# Nanobody variants against a Paenibacillus FtsK gamma domain-containing protein

## The target and its site

The target was an FtsK gamma domain-containing protein from Paenibacillus, and the sequence used may represent one domain of it. Its site combined helices and loops, with aliphatic side chains near the N-terminus, several aromatic rings and an acidic helical stretch.

Target sequence: MNEITQEYIDDSIKKANGIYDEIVGKAKSNGVIYVEWVMRTFSVNWYGASYVIERMEDEGLCGSWQKEGYRKMF

Starting nanobody sequence: QVQLQESGGGLVQPGGSLRLSCAASGFLVSRNMMSWVRQAPGEGREWVSSITVFRGTAYYADSVKGRFTIARDNVKNTLYLLMDSLKSDDTAVYYCARFDPDTLTTSWGQGTQVTVSS

Folding the sequences together gives this model.
Amino acid sequence: MNEITQEYIDDSIKKANGIYDEIVGKAKSNGVIYVEWVMRTFSVNWYGASYVIERMEDEGLCGSWQKEGYRKMF
Amino acid sequence: QVQLQESGGGLVQPGGSLRLSCAASGFLVSRNMMSWVRQAPGEGREWVSSITVFRGTAYYADSVKGRFTIARDNVKNTLYLLMDSLKSDDTAVYYCARFDPDTLTTSWGQGTQVTVSS
Repeated sequence: MNEITQEYIDDSIKKANGIYDEIVGKAKSNGVIYVEWVMRTFSVNWYGASYVIERMEDEGLCGSWQKEGYRKMF
Repeated sequence: QVQLQESGGGLVQPGGSLRLSCAASGFLVSRNMMSWVRQAPGEGREWVSSITVFRGTAYYADSVKGRFTIARDNVKNTLYLLMDSLKSDDTAVYYCARFDPDTLTTSWGQGTQVTVSS
């Protein structure tokens, strides 16, 4: 497979960041957040979903990653 | 082609230290979620540690927390597991694992044997 470019990653982040507050709001209602749920629910790719989840942890909106693949929302 | 080559395993006494290396090719370790997983004789595979893509946040299984450190070197495109205060229970084959964000599947290396024995 061809190497993923920085431009592709940056575009993915921009799309997900553009709906960040919507993702946070729905994740709080869901009680947990994980990458596949974000990808499916908001039609963003893995990089966008992963970025916003890491952002949420950094901002104190969710807990750390669990080996089961999810994080608790606060 | 995606390749993961683990090295640095060996025989060590309890209380000893080892540094495992995972040389990656065909992808950048900085752009992938990377993990270490181990398998002891007669056991299933056990997750050991992971590092996140953007923040570089490290997570550890409780059994290794405080003793092991995951790190990556983006210049060498290499993942490391620094293991201190080794115990006999750490005896296992250690695998480097890459989560592929395009296919949503995990790739594994061939593994490196770590044996902790007096």

Structures and outcomes alike were computed, so each verdict reflects a predicted interface and no measured affinity. Residues are numbered sequentially along each chain, without an antibody numbering scheme. Each round was compared with the baseline, the best design up to that point, which at first was the starting nanobody.

## CDR2 and the flanking loops

In round 1, leucine in place of Tyr59, in the binder's CDR2, was predicted to weaken binding. The tyrosine had hydrogen-bonded to target Glu57 and Arg71 while resting against Ser64 and Trp65. Leucine's side chain cannot form hydrogen bonds, which may explain why the variant could not be placed reliably on the target. The baseline was kept.

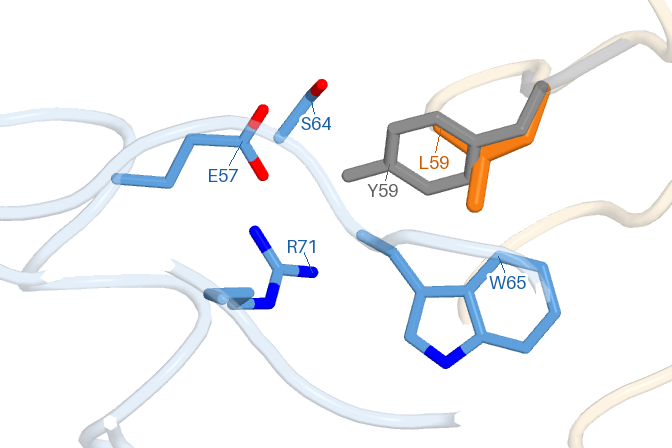
Leucine (orange) in place of binder Tyr59 (gray), overlaid on the baseline pose, with target Glu57, Ser64, Trp65 and Arg71 in blue. Here and below, any dashes link polar atoms that lie close in one sampled model; the discussion ignores those that don't recur across predictions.

Round 2 put threonine in place of Val53 in CDR2, a swap expected to reduce affinity. The valine had touched target Trp46, and its backbone had hydrogen-bonded to target Glu54. The variant gave no dependable model of the complex. Since threonine has nearly the shape of valine, the likely difficulty was a polar hydroxyl beside the tryptophan ring.

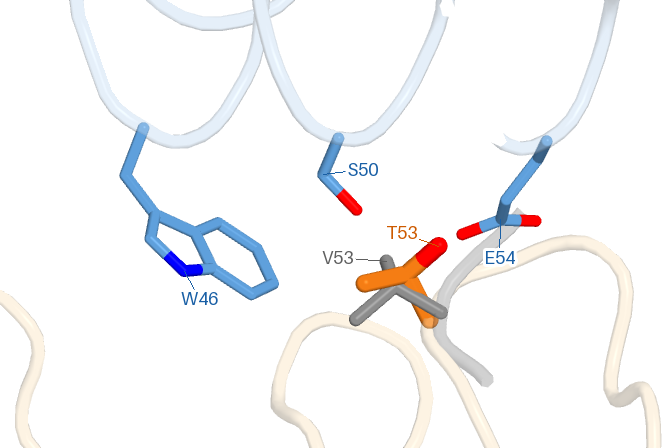
Threonine in place of binder Val53, overlaid on the baseline pose, with target Trp46, Ser50 and Glu54.

With histidine in place of Thr52, also in CDR2, the round 3 design was predicted to bind more weakly. The threonine had lain against target Glu54 and hydrogen-bonded to it. An imidazole ring may be too bulky to reproduce that arrangement, although the variant's position was too uncertain to tell.

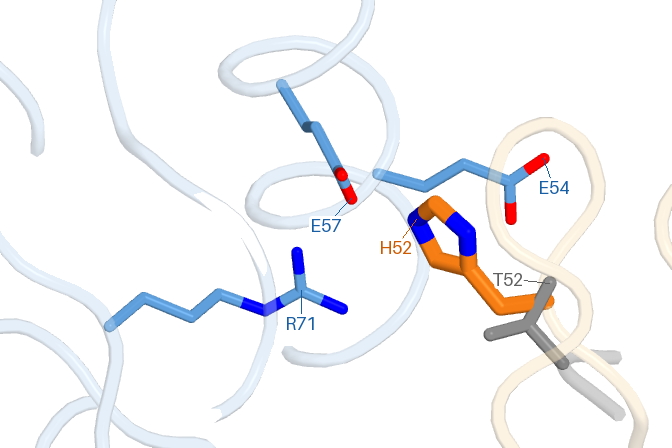
Histidine in place of binder Thr52, with target Glu54, Glu57 and Arg71.

Tyrosine in place of Phe54 in CDR2 was expected to reduce affinity in round 4. The phenylalanine had nestled among target Ile9, Ile13, Tyr47, Ser50, Tyr51 and Glu54, with a backbone hydrogen bond to that glutamate. No reliable pose emerged for the variant, suggesting that this largely nonpolar pocket had little room for an added hydroxyl.

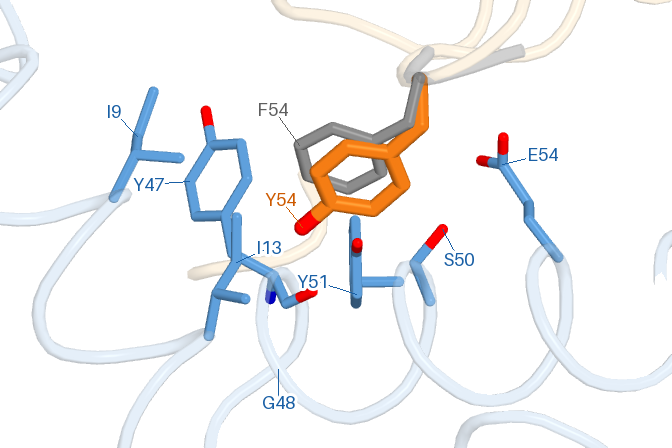
Tyrosine in place of binder Phe54, overlaid on the baseline pose, with target Ile9, Ile13, Tyr47, Tyr51 and Glu54.

Round 5 placed leucine in place of Arg31 in CDR1, and predicted affinity was about the same. The arginine's hydrogen bonds to target Gln6 and the Ile4 backbone disappeared, but leucine kept the packing against target Ile9 and the backbone hydrogen bond to Tyr47. The lost bonds may have been worth little, as is common where water competes for polar groups. The swap was not carried forward.

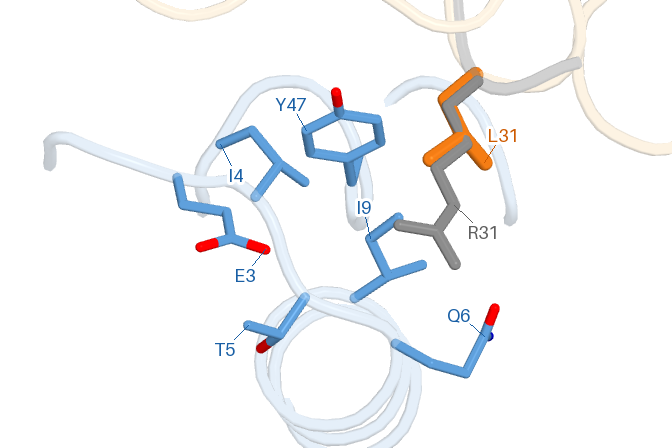
Leucine in place of binder Arg31, with target Ile4, Gln6, Ile9 and Tyr47.

Asparagine in place of binder Thr52, in round 6, was predicted to weaken binding. Asparagine can donate a hydrogen bond, as threonine had to target Glu54, but the complex was not modelled with confidence. Together with the histidine result, this suggested that the size and reach of the donor mattered.

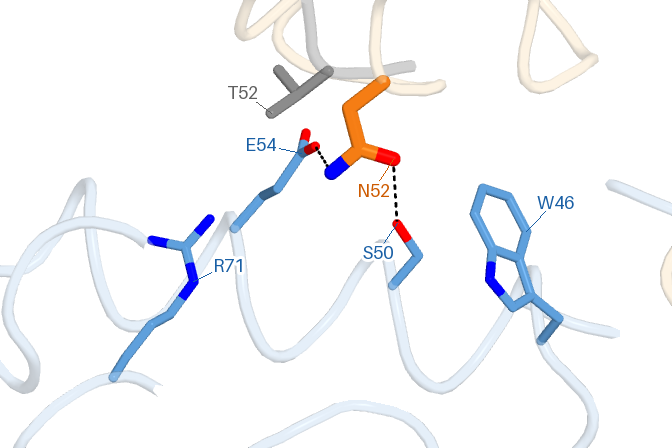
Asparagine in place of binder Thr52, with target Trp46, Ser50, Glu54 and Arg71.

In round 7, serine in place of Leu104 in CDR3 left expected affinity essentially unchanged. The leucine had leaned on target Met39, whereas serine made no consistent contact. That hydrophobic contact therefore seemed to contribute little. The baseline retained leucine.

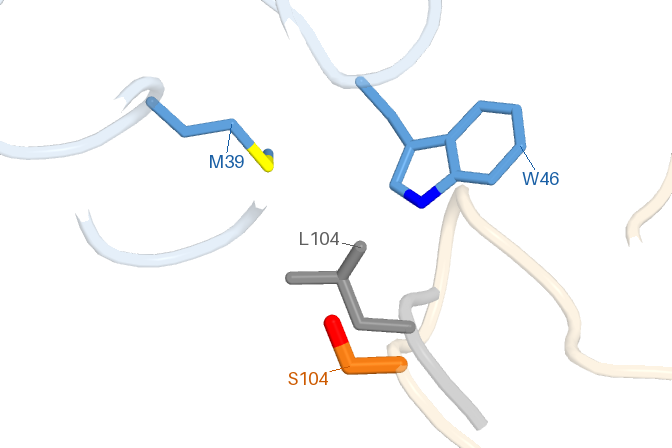
Serine in place of binder Leu104, with target Met39 and Trp46.

## The nonpolar pocket and the acidic helix

The round 8 design, with leucine in place of binder Phe54, was predicted to bind more weakly. Leucine preserved hydrophobicity but yielded no trustworthy pose. It probably could not fill the space between target Ile9, Ile13 and Tyr51 as the broad, flat ring had.

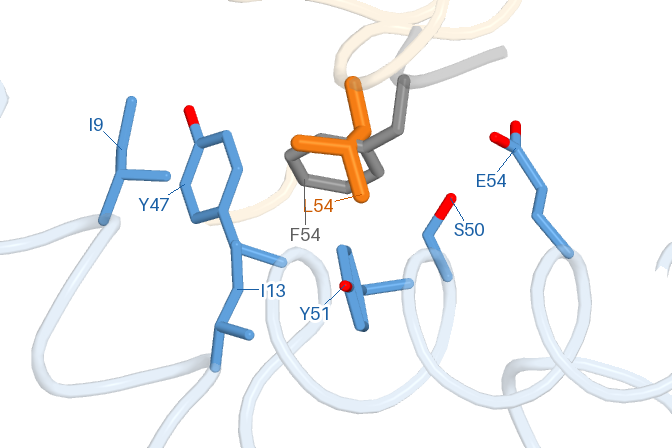
Leucine in place of binder Phe54, with target Ile9, Ile13, Tyr47, Ser50, Tyr51 and Glu54.

Round 9 introduced leucine in place of Arg55 in the binder's CDR2, which was expected to reduce affinity. The arginine had stretched along target Glu54 and Asp58, forming a backbone hydrogen bond to the former and a salt bridge with the latter. Leucine is shorter and has no polar end, and either difference might explain the variant's uncertain placement.

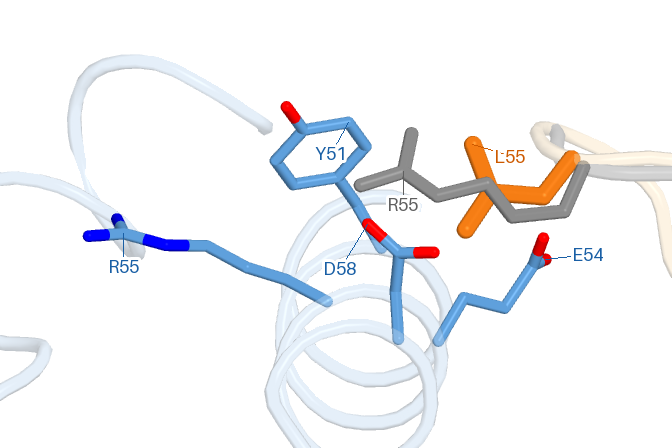
Leucine in place of binder Arg55, with target Tyr51, Glu54, Arg55 and Asp58.

Weaker binding was predicted for glutamate in place of binder Tyr59 in round 10. Glutamate could in principle pair with target Arg71, but no convincing complex emerged. The swap removed the ring that had met target Trp65 and may have brought a negative charge too near target Glu57.

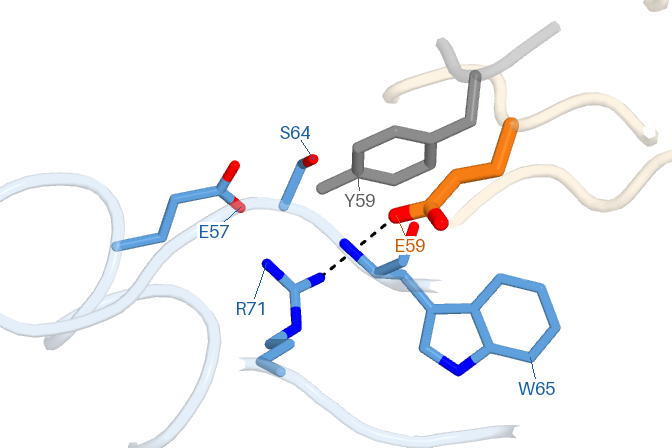
Glutamate in place of binder Tyr59, with target Glu57, Ser64, Trp65 and Arg71.

In round 11, asparagine in place of binder Arg55 was expected to lower affinity. The variant's contacts could not be assigned, but this short, neutral side chain was unlikely to extend along target Asp58 as arginine had. Polarity alone appeared insufficient here.

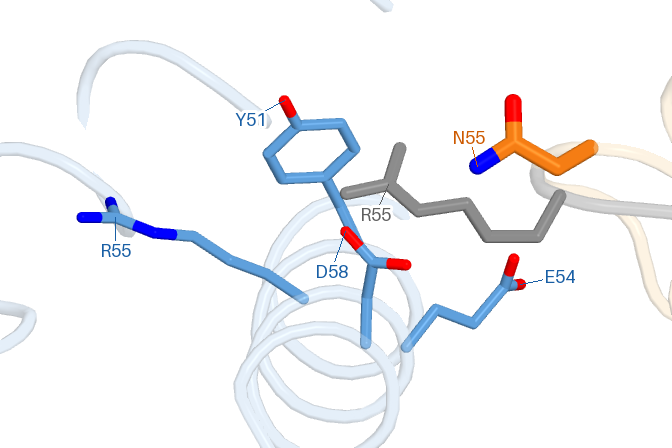
Asparagine in place of binder Arg55, overlaid on the baseline pose, with target Tyr51, Glu54, Arg55 and Asp58.

Isoleucine in place of binder Arg55 gave a round 12 design predicted to bind more weakly. Its pose was also unresolved. Like leucine, isoleucine offered a compact aliphatic group, probably a poor match in reach and chemistry for target Glu54 and Asp58.

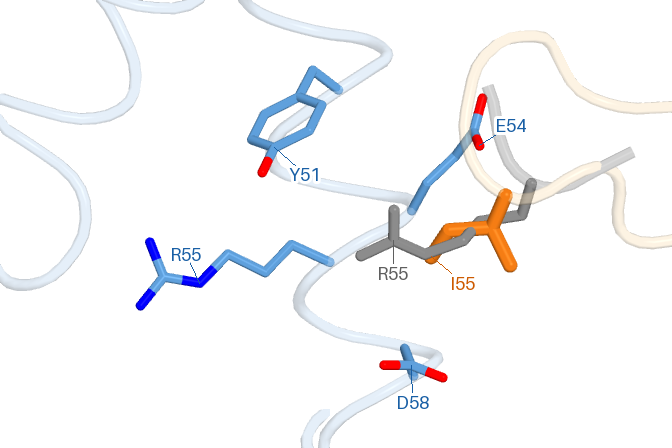
Isoleucine in place of binder Arg55, with target Tyr51, Glu54, Arg55 and Asp58.

Round 13 tested glutamine in place of binder Tyr59, and predicted affinity fell. An amide can both donate and accept hydrogen bonds, as pairing with target Glu57 and Arg71 would require, yet the variant found no well-defined position. The rigid ring may have been needed to hold a polar group between those partners.

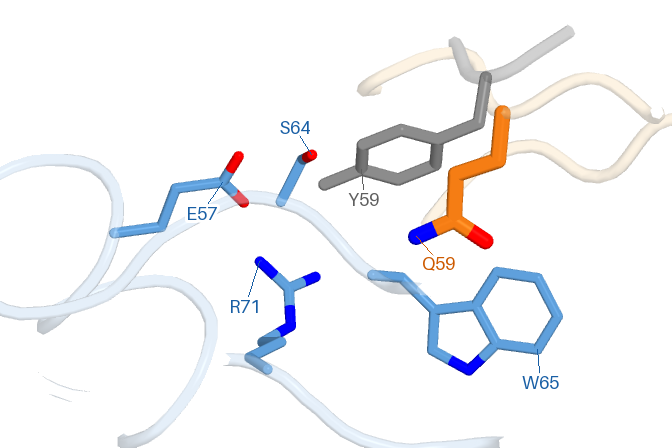
Glutamine in place of binder Tyr59, with target Glu57, Ser64, Trp65 and Arg71.

Asparagine in place of binder Tyr59, in round 14, was likewise expected to reduce affinity. This shorter amide gave no reliable complex either. All the replacements at this position were consistent with a need for both aromatic packing against target Trp65 and a hydroxyl within reach of Glu57 and Arg71.

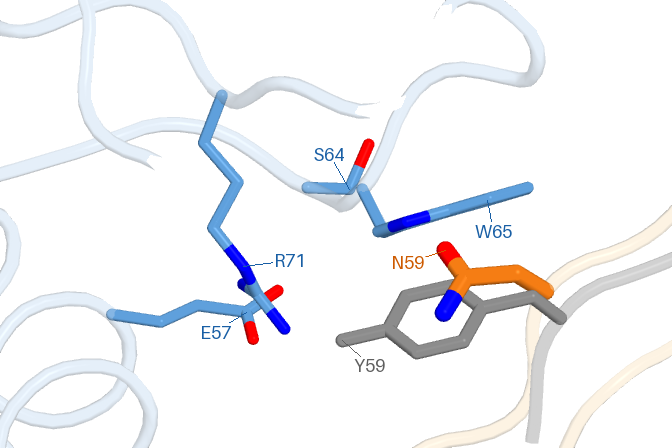
Asparagine in place of binder Tyr59, with target Glu57, Ser64, Trp65 and Arg71.

Round 15 combined phenylalanine in place of Arg31, histidine in place of Val53 and leucine in place of Phe54, and this binder was predicted to bind more weakly. The original residues had contacted the target's N-terminal segment, Trp46 and the nonpolar pocket, respectively, and their replacements could not be located with confidence. Leucine at position 54 had been unfavorable alone and might have sufficed, but the effects of the other swaps could not be separated. The starting design remained the baseline.

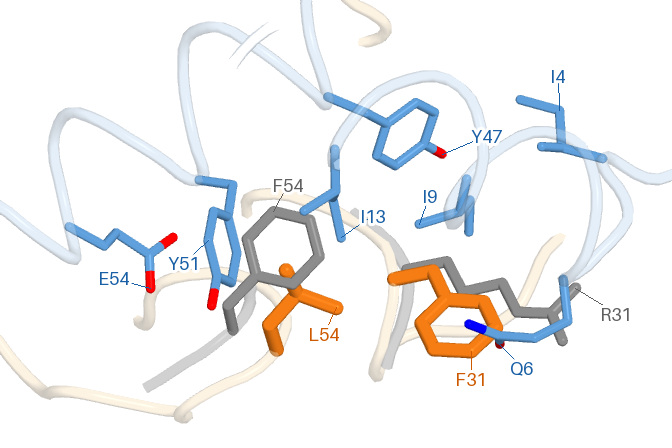
Leucine in place of binder Phe54 and phenylalanine in place of binder Arg31, overlaid on the baseline pose, with target Ile4, Gln6, Ile9, Ile13, Tyr47, Tyr51 and Glu54.

## The target's N-terminal segment and tryptophans

In round 16, leucine in place of Asp102 in CDR3 was expected to enhance affinity greatly. The aspartate had contacted only target Ile4, whereas leucine lay against both Ile4 and Tyr8. The gain plausibly came from covering this hydrophobic patch without the cost of stripping water from a carboxylate. This design became the baseline.

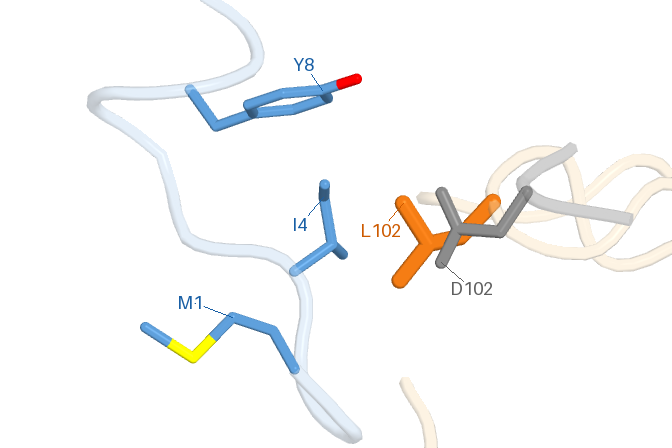
Leucine in place of binder Asp102, with target Met1, Ile4 and Tyr8.

Serine in place of the neighboring binder residue, Pro101, was predicted to weaken binding in round 17. Serine kept the proline's contacts with target Trp46 and Tyr47 and even added a hydrogen bond to Tyr47, so the contacts did not explain the result. The swap was dropped.

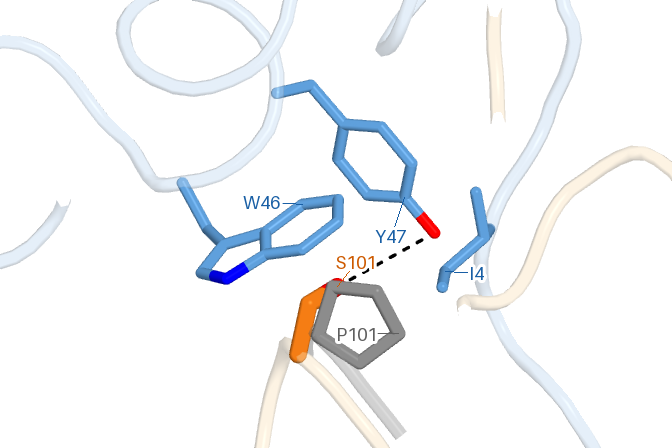
Serine in place of binder Pro101, with target Ile4, Trp46 and Tyr47.

With tryptophan in place of Met33 in CDR1, the round 18 design was predicted to bind far more tightly. The methionine had touched target Trp46 and Trp65 in the starting design, but only Trp46 in the current baseline. Tryptophan engaged both, and its large, rigid indole probably bridged them better than a flexible chain could. Trp33 joined Leu102 in the new baseline.

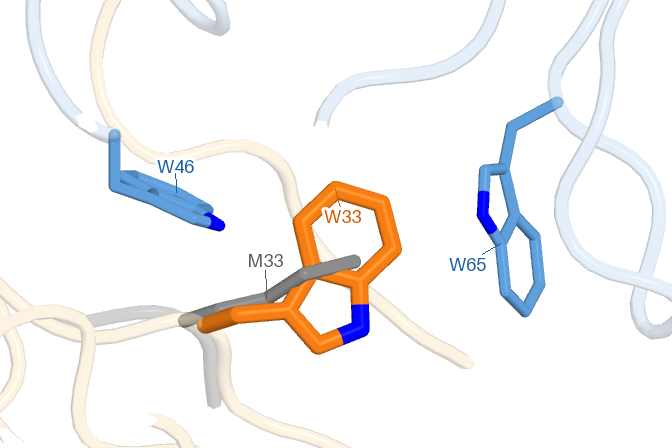
Tryptophan in place of binder Met33, with target Trp46 and Trp65.

Round 19 brought histidine in place of Asn32 in CDR1, tyrosine in place of Arg55 in CDR2 and glycine in place of Pro101 in CDR3, which together were expected to enhance affinity. Binder Asn32 had lacked a consistent partner, whereas histidine rested on target Glu3 and hydrogen-bonded to it. The backbone of binder Leu28 also gained a bond to Glu3, while binder Arg31 exchanged its hydrogen bond to target Gln6 for packing.

Binder Tyr55 gave up the salt bridge but kept the backbone hydrogen bond, and spread across target Tyr51 and Arg55 as well as Glu54 and Asp58. A long side chain with a flat end, common to arginine and tyrosine, may thus have mattered more than charge. Binder Gly101 only grazed target Trp46 and Tyr47. No swap could be credited individually, and all three were carried forward.

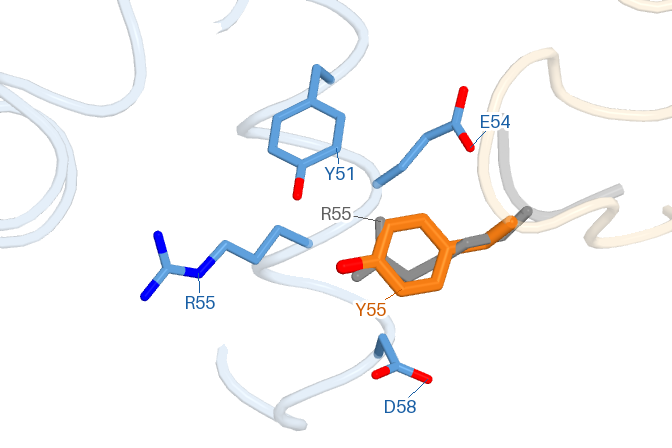
Tyrosine in place of binder Arg55, with target Tyr51, Glu54, Arg55 and Asp58.

## The whole interface

The round 19 design was the best overall, differing from the start by His32, Trp33, Tyr55, Gly101 and Leu102. Its interface was modelled with confidence, and it was predicted to bind far more tightly than the starting nanobody.

Final nanobody sequence: QVQLQESGGGLVQPGGSLRLSCAASGFLVSRHWMSWVRQAPGEGREWVSSITVFYGTAYYADSVKGRFTIARDNVKNTLYLLMDSLKSDDTAVYYCARFDGLTLTTSWGQGTQVTVSS

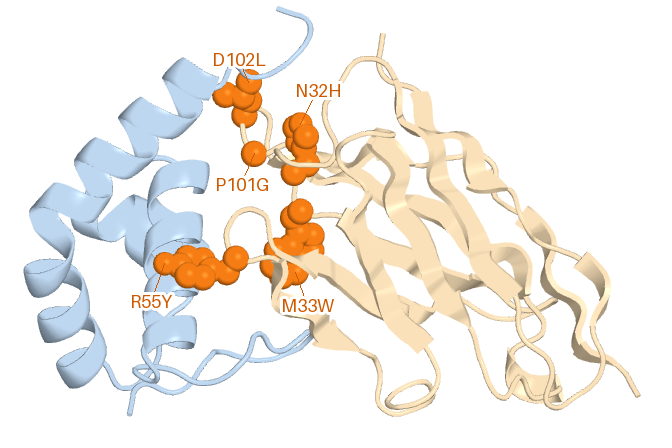
The final complex, with the target in pale blue, the binder in pale orange and the side chains that differ from the start as orange spheres.

The predictions favored a closely fitted CDR2. Binder Thr52 supplied a small hydrogen-bond donor for target Glu54, Val53 a nonpolar group for target Trp46, and Phe54 an unsubstituted ring for the pocket. Binder Tyr59 presented a ring to target Trp65 and a hydroxyl to Glu57 and Arg71. Binder position 55 suited arginine or, alongside other swaps, tyrosine.

The largest predicted gains came from hydrophobic coverage, with leucine at binder position 102 against target Ile4 and Tyr8, and tryptophan at 33 against target Trp46 and Trp65. Binder His32 and Gly101 were supported only in combination with Tyr55, while positions 31 and 104 tolerated leucine and serine, respectively. In the binder, the predictions argued against larger residues at 52, a polar group at 53, tyrosine or leucine at 54, shorter side chains at 55, nonaromatic residues at 59 and serine at 101.